Interviewer: What is the target?

Designer: It is the chemotaxis protein CheX from a Verrucomicrobiota bacterium. The site is mostly loop, a hydrophobic stretch bordered by charged residues, with a helix and a strand alongside.

Interviewer: The target sequence is: MNDQDIQVFISGIRRYFESLRKDLKVVIEPPFIKEDEKPFLEYTGIIGISGKTRGAVCFTANGVMLENILRFLNEAPINGELICDLVGEIANTLSGNAREEFGRDFLISVPVVSTGGEVRFRFPKECRNYVIPIIWQTEKAYLLVCLT

Our starting minibinder, 76 residues long, is: SRVERLMEVLAEKGISSEELERALAQLVEIQAKVDAQAAAGEEDPNLIRSFEIVLRFIAREWLGPDYERYRPYLDQ

This is the structural model for those sequences.
């Protein structure tokens, strides 16, 4: 993946959050590369990527942000199962948006959800670990793009 | 420098915000780290790539449609 490919993911993040509420601003901070400990938060949705590139796309957030999204989607009562479903769905949506731009050789898996900040996924050692910080309604999330 | 050129273009267009100021501060900090490594005779390709990513992120986010007109100046 090159640096232009990161812009595809940024555009997808903006589109997702704008579709929730057009009057609420999403702030995307400058992406960075992190070779060591990944900034996993309370809930992580993981999409495995294969084809021309391989690795994973992970959306990671704390419960407060996910609960706020569920409220804007008119989902109540909010529970842990619904939060886990949402974080997986977000990761899947963002990966699917990227596939639209990258084409059929960008193969995406079904989502895997982790809680508690421990992610048991084998990331390729050759991949670049891009981190895209996201701020929405004062809550922080990250999109992790770990691709070869 | 490419950072100074980007700042000049943004200033000429009257583009300013707290978000931009924070992003530019991060870019300047990364450039300082790259310069320090070069002066020490060291090279971290990931630091150089991080500089390039942040430079282009700022240009694309704040120049928007004008990015393509100014991309050649940033690519030098």
């Amino acid at each position: 993946m090159n640096d232009q490919d990161i812009q595809v993911f940024i555009s997808g993040i903006r589109r997702y959050f704008e579709s929730l509420r057009k009057d609420l601003k999403v702030v995307i901070e400058p992406p960075f590369i992190k070779e060591d400990e990944k900034p996993f938060l309370e809930y992580t949705g993981i999409i495995g990527i294969s084809g021309k590139t391989r690795g994973a796309v992970c959306f990671t957030a704390n419960g407060v942000m996910l609960e706020n999204i569920l409220r804007f989607l008119n989902e109540a009562p909010i529970n842990g199962e619904l939060i886990c479903d949402l974080v997986g769905e977000i990761a899947n949506t963002l990966s699917g948006n990227a596939r639209e731009e990258f084409g059929r050789d960008f193969l995406i898996s079904v989502p895997v959800v982790s809680t508690g900040g421990e992610v048991r996924f084998r990331f390729p050692k050759e991949c670049r670990n891009y981190v895209i910080p996201i701020i929405w309604q004062t809550e922080k999330a990250y999109l992790l793009v770990c691709l070869t | 420098s490419r950072v100074e050129r980007l700042m000049e273009v943004l200033a000429e267009k009257g583009i300013s915000s707290e978000e931009l100021e924070r992003a530019l501060a991060q870019l300047v900090e990364i450039q300082a780290k790259v310069d320090a490594q070069a002066a020490a005779g060291e090279e971290d390709p990931n630091l150089i790539r991080s500089f390039e990513i942040v430079l282009r992120f700022i240009a694309r986010e704040w120049l928007g449609p004008d990015y393509e007109r100014y991309r050649p100046y940033l690519d030098q």

How do they meet?

Designer: All structures and outcomes here are computed, not measured. On the binder's third helix, F57 nestles against target I10 and I28 through P31. Binder I53 touches target P31, I33 and Y130, while binder E61 forms a salt bridge with target R14. The second helix meets the target loop at K25, V27 and P30. Each design builds on the best so far, which we call the template.

Interviewer: What happens with E19M, A23G, R49E and E61R?

Designer: They are predicted to be very harmful, so the template stays. Binder E19 and E61 originally pair with target K25 and R14, A23 touches target P30, and R49 lies by target R128. The new design cannot be placed reliably. Removing both acidic partners is a plausible cause, and glycine may loosen the helix, but no change is isolated.

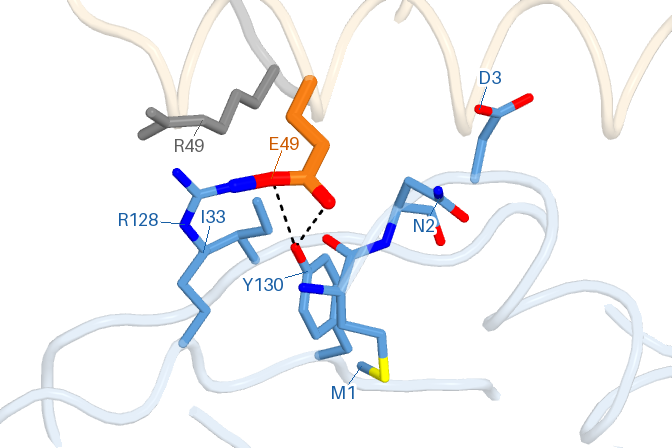
Binder R49E, with the old side chain gray and the new one orange, near target D3, I33, R128 and Y130 in blue. Throughout, dashed lines are the polar contacts of just the one model drawn; a bond that most other predictions lack is treated as absent in the text.

Interviewer: What about Q26W, R49Y and F57W?

Designer: The calculation strongly disfavors them. In the template, Q26 rests on target P30, R49 on target I33 and R128, and F57 between the target's helix and loop. With these bulky aromatics, no dependable complex emerges. Crowding may be responsible, and none of them is kept.

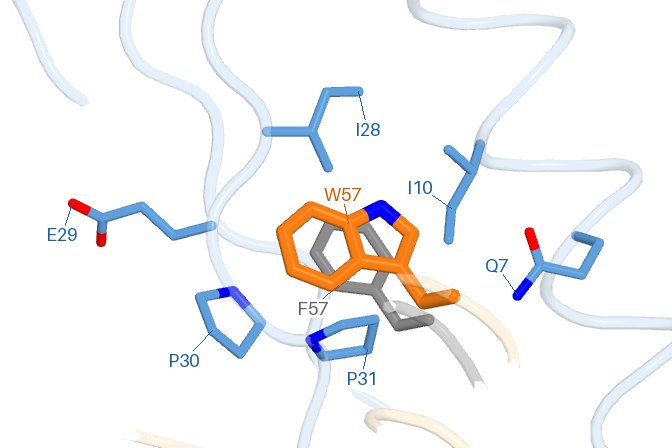
Binder F57W among target Q7, I10 and I28 through P31.

Interviewer: And A23R alone?

Designer: It is predicted to impair binding and is dropped. This alanine on the second helix lies against target P30, whereas arginine leaves the binder's placement uncertain. A long, charged side chain probably fits poorly so near the proline ring.

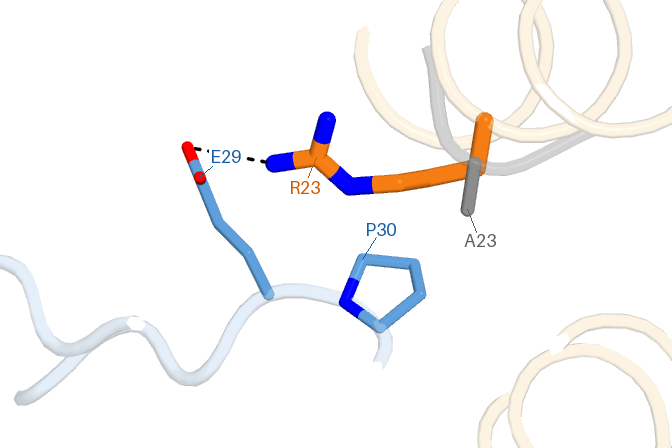
Binder A23R beside target E29 and P30.

Interviewer: How does Q26L fare?

Designer: It is predicted to be harmless but no real gain, so the template stays. Leucine touches target P30 as glutamine does, while binder A23 loses its contact with that proline. The glutamine's polar end seems dispensable.

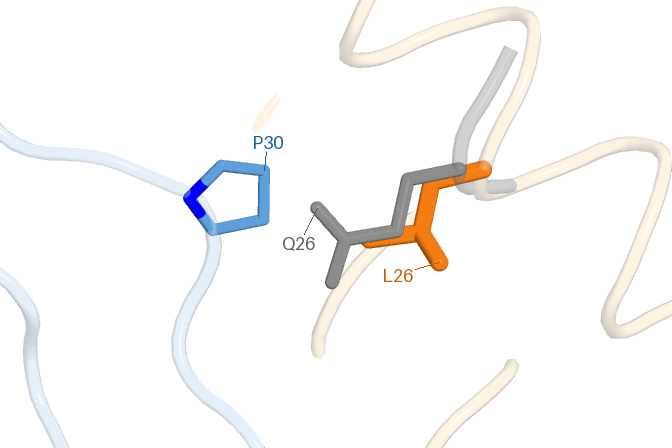
Binder Q26L beside target P30.

Interviewer: What does F57R do?

Designer: That design is far less likely to bind, by the model, and phenylalanine stays. Its ring covers target I10 and the loop from I28 to P31, and with arginine there is no convincing bound arrangement. Burying a charge on this largely nonpolar patch is probably costly.

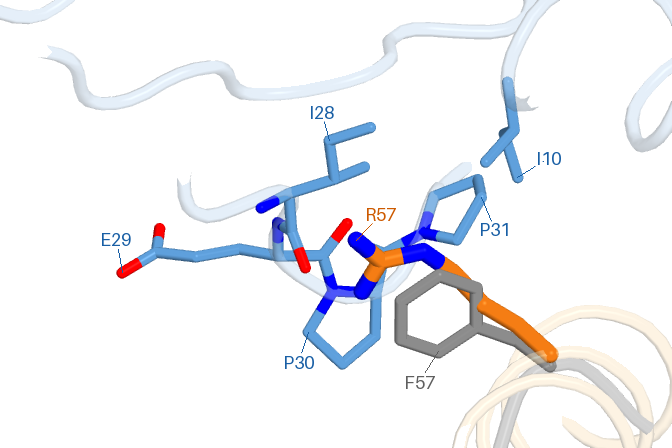
Binder F57R, overlaid on the template's bound position, with target I10 and I28 through P31.

Interviewer: And N46G, I53L and F57H together?

Designer: They are predicted to impair binding severely and are set aside. In the template, N46 hydrogen-bonds to target E35, while I53 and F57 cover the hydrophobic stretch. The new contacts cannot be assigned with confidence. A smaller, more polar ring at 57 is a suspect, given the arginine result, but the other changes may contribute.

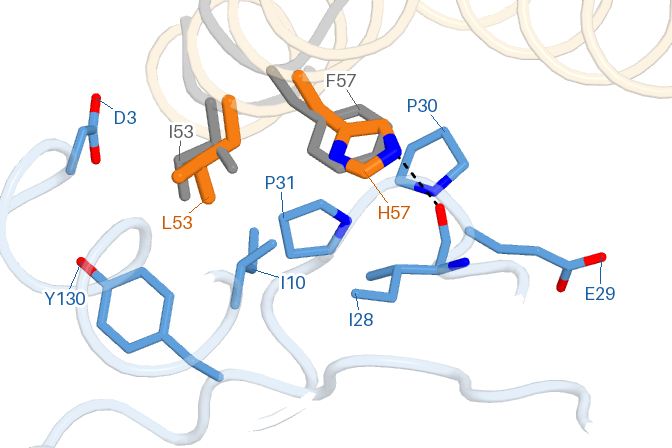
Binder F57H and I53L with target I10, I28 through P31, and Y130.

Interviewer: What about S50T?

Designer: This change is predicted to be helpful, and it enters the template. Serine, on the third helix, only grazes target I33. Threonine hydrogen-bonds to that residue's backbone and leans on target F32, and binder R49 gains a salt bridge with target D3. The added methyl group probably supplies packing while holding the hydroxyl in a useful orientation.

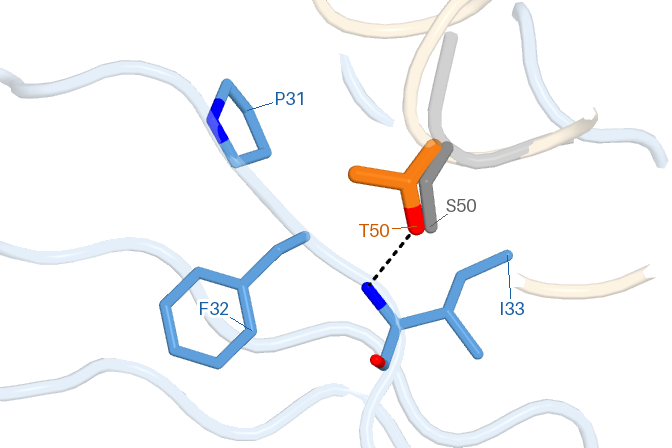
Binder S50T alongside target P31, F32 and I33.

Interviewer: From there, what do E19D, Q26A, T50I and R60L do?

Designer: The calculation disfavors them, so the template holds. The shorter D19 loses the salt bridge to target K25, and A26 no longer reaches target P30. Binder I50 touches target P31 through I33 but has no hydroxyl for the backbone hydrogen bond, while L60 still meets target Q7. Contacts also shift elsewhere, with binder R49 and I53 leaving target I33. The lost polar interactions may outweigh the new packing.

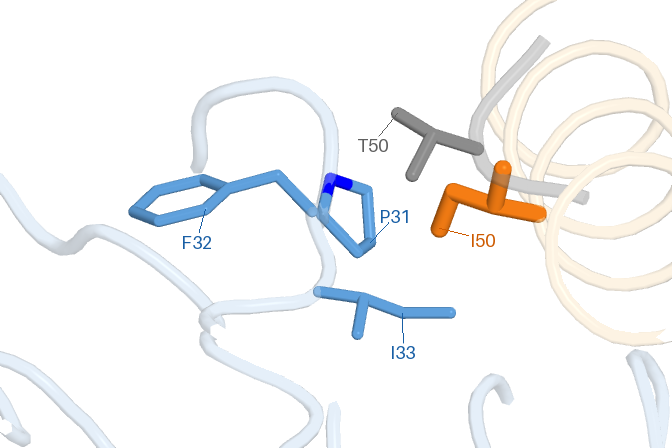
Binder T50I with target P31, F32 and I33.

Interviewer: How about E8A, I15V, Q26I and R49E?

Designer: Together they are predicted to improve binding, and all are carried forward. Binder R49, despite pairing with target D3, puts a positive charge beside target R128. Glutamate instead forms a salt bridge with R128 and a hydrogen bond to target Y130, and binder N46 gains a hydrogen bond to R128 too. Binder I26 keeps the contact with target P30, while positions 8 and 15 stay off the interface. The charge reversal is an appealing explanation, but it is not isolated, and it also appears in the strongly disfavored design containing E61R.

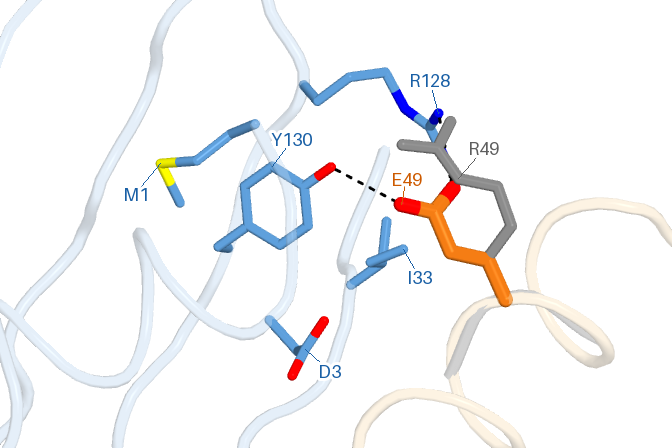
Binder R49E with target D3, I33, R128 and Y130.

Interviewer: What happens with V54A?

Designer: The design is more likely to bind, by the model, and becomes the template. Valine presses on target P30, whereas alanine only brushes P30 and P31, and binder I58 now reaches P30. A smaller side chain may let the third helix settle more comfortably against the loop.

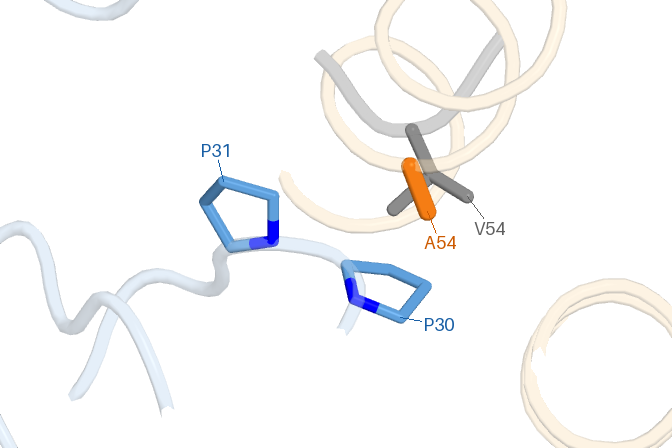
Binder V54A near target P30 and P31.

Interviewer: And E43P, I53L and D75E?

Designer: The calculation favors this set, so it joins the template. Binder L53 keeps target I33 and Y130 but gives up I6 and P31, and binder R56 eases away from target D3. Positions 43, in a loop, and 75, on the fourth helix, have no lasting target contact before or after. The contacts don't explain the gain, though proline might stiffen the binder's loop.

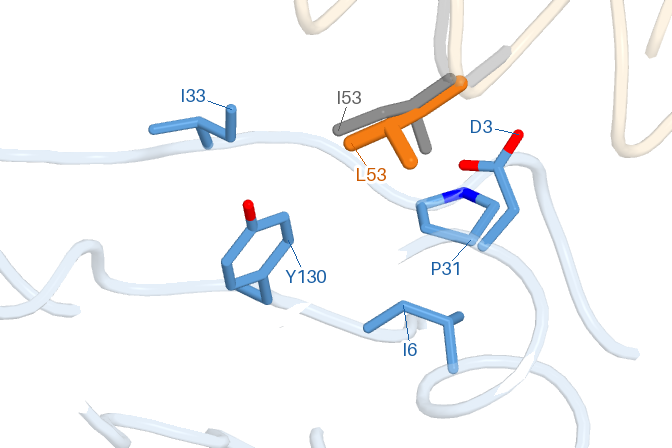
Binder I53L among target I6, P31, I33 and Y130.

Interviewer: What do V28R, D35S and E68P do?

Designer: They are predicted to be very harmful and are not kept. None of these positions engages the target in either design, yet binder E19 loses its salt bridge to target K25 and its contact with V27. Changes in the second helix, or proline in the fourth, might disturb the binder's shape.

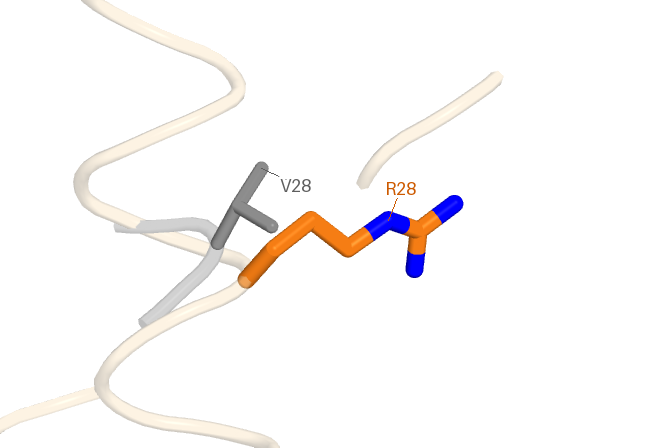
Binder V28R, with no target residue near enough to show.

Interviewer: What about E29D, K33R and A59G?

Designer: The combination is predicted to be roughly neutral, leaving the template as it is. Old and new residues alike, on the second and third helices, make no sustained contact with the target. Binder E19 loses its packing against target K25 but retains the salt bridge.

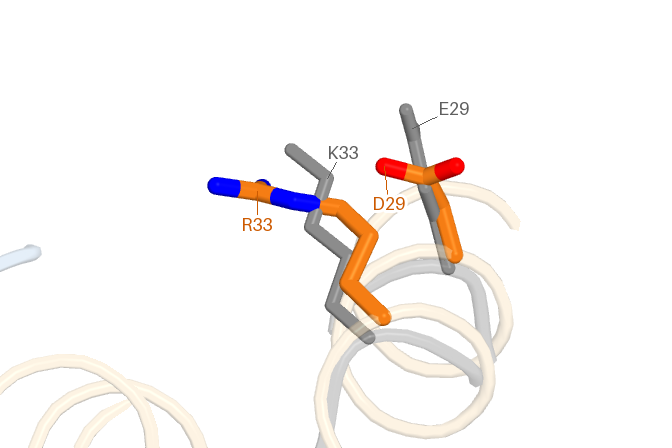
Binder K33R and E29D, with no target residue within drawing range.

Interviewer: And K33R by itself?

Designer: Alone, it is strongly disfavored by the calculation, so lysine stays. Neither side chain holds on to the target, but binder E19 now loses target K25 and V27, salt bridge included. The contacts don't reveal why so mild a change does this alone yet is tolerated in company.

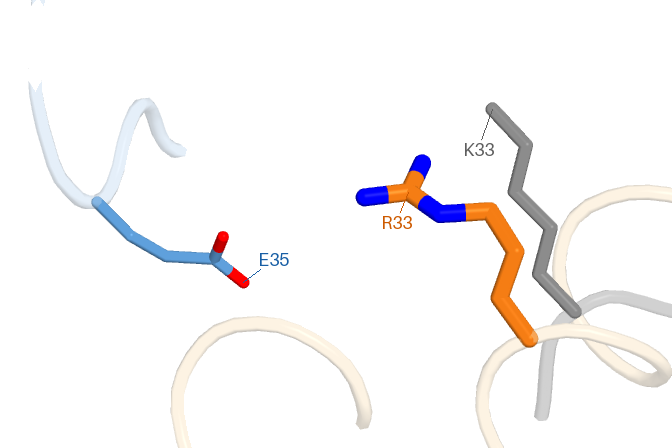
Binder K33R with target E35.

Interviewer: How do L53Q, R56E and I58V fare?

Designer: The model makes this design much less likely to bind, and it is discarded. In the template, L53 lies against target I33 and Y130, I58 meets target P30, and R56 skims target D3. Afterwards the binder has no well-defined position. Plausibly, glutamine is too polar, valine too short, or glutamate repelled by the aspartate, but these effects cannot be separated.

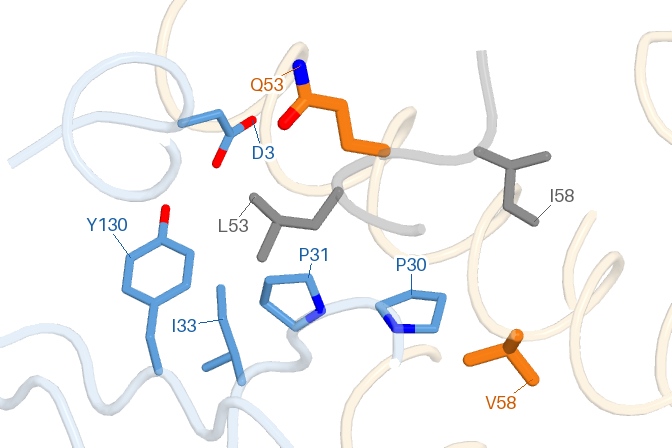
Binder L53Q and I58V with target P30, P31, I33 and Y130.

Interviewer: What does K13Y do?

Designer: It is predicted to impair binding greatly, so the template is unchanged. This position on the first helix has no regular target partner as lysine or tyrosine. Binder R56 gains contact with target D3, but binder E19 again parts from target K25 and V27. The effect appears indirect, and its route is unclear.

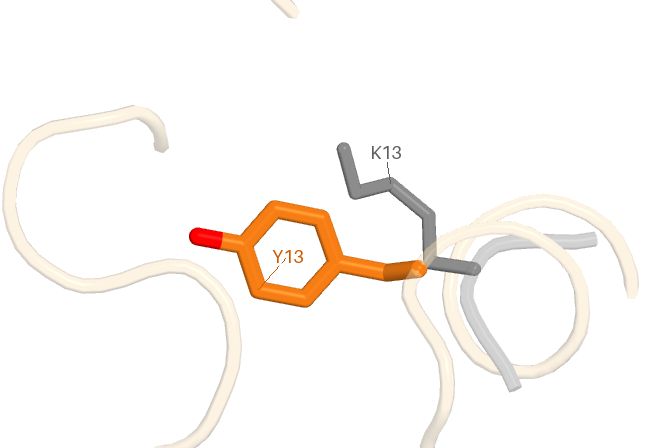
Binder K13Y, with no target residue close enough to appear.

Interviewer: And E19Q, N46F, T50F and R56K?

Designer: These are predicted to be highly harmful and are left out. Binder E19 supplies the charge for target K25, N46 hydrogen-bonds to target E35 and R128, T50 bonds to the backbone of target I33, and R56 hardly reaches target D3. No trustworthy complex remains with the changes. Glutamine cannot form the salt bridge, and the phenylalanines cannot make those hydrogen bonds and may crowd the loop.

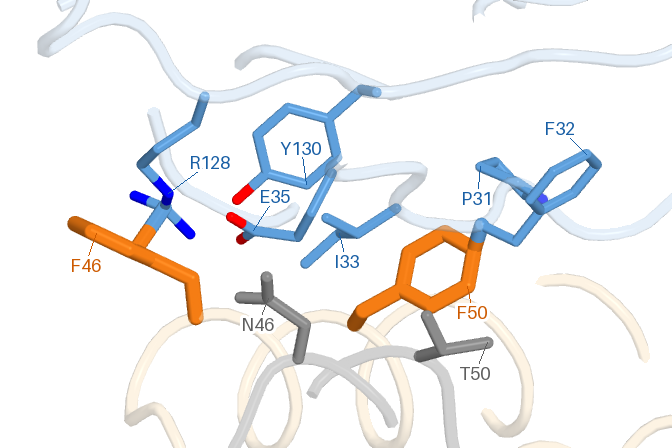
Binder T50F and N46F with target F32, I33, E35, R128 and Y130.

Interviewer: Which design comes out best overall?

Designer: The template carrying E8A, I15V, Q26I, E43P, R49E, S50T, I53L, V54A and D75E. The calculation favors it far above the start, and its interface is predicted with confidence.

Its sequence is: SRVERLMAVLAEKGVSSEELERALAILVEIQAKVDAQAAAGEPDPNLIETFELALRFIAREWLGPDYERYRPYLEQ

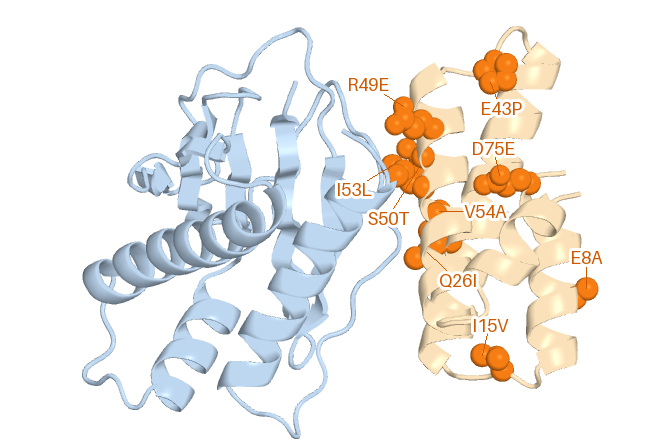
The whole final complex, with the target pale blue, the binder pale orange and side chains that differ from the start as orange spheres.

Interviewer: So what does this target want from a binder?

Designer: The predictions favor a closely fitted hydrophobic center. Binder F57 covers target I10 and the loop around P30, and L53 meets target I33 and Y130. Near target P30, they favor small alanines at binder positions 23 and 54, with I26 and I58 providing nonpolar contact.

Around that center, they favor matched polar partners. Binder T50 bonds to the backbone of target I33, and N46 to target E35 and R128. Binder glutamates 19, 49 and 61 face target K25, R128 and R14, respectively, although their individual contributions are not isolated.

The predictions disfavor arginine at binder position 23 or 57, and combinations that make the center more polar, add bulky aromatics or remove the polar partners. They also suggest care away from the interface, where several strongly disfavored changes coincide with losing the salt bridge between binder E19 and target K25.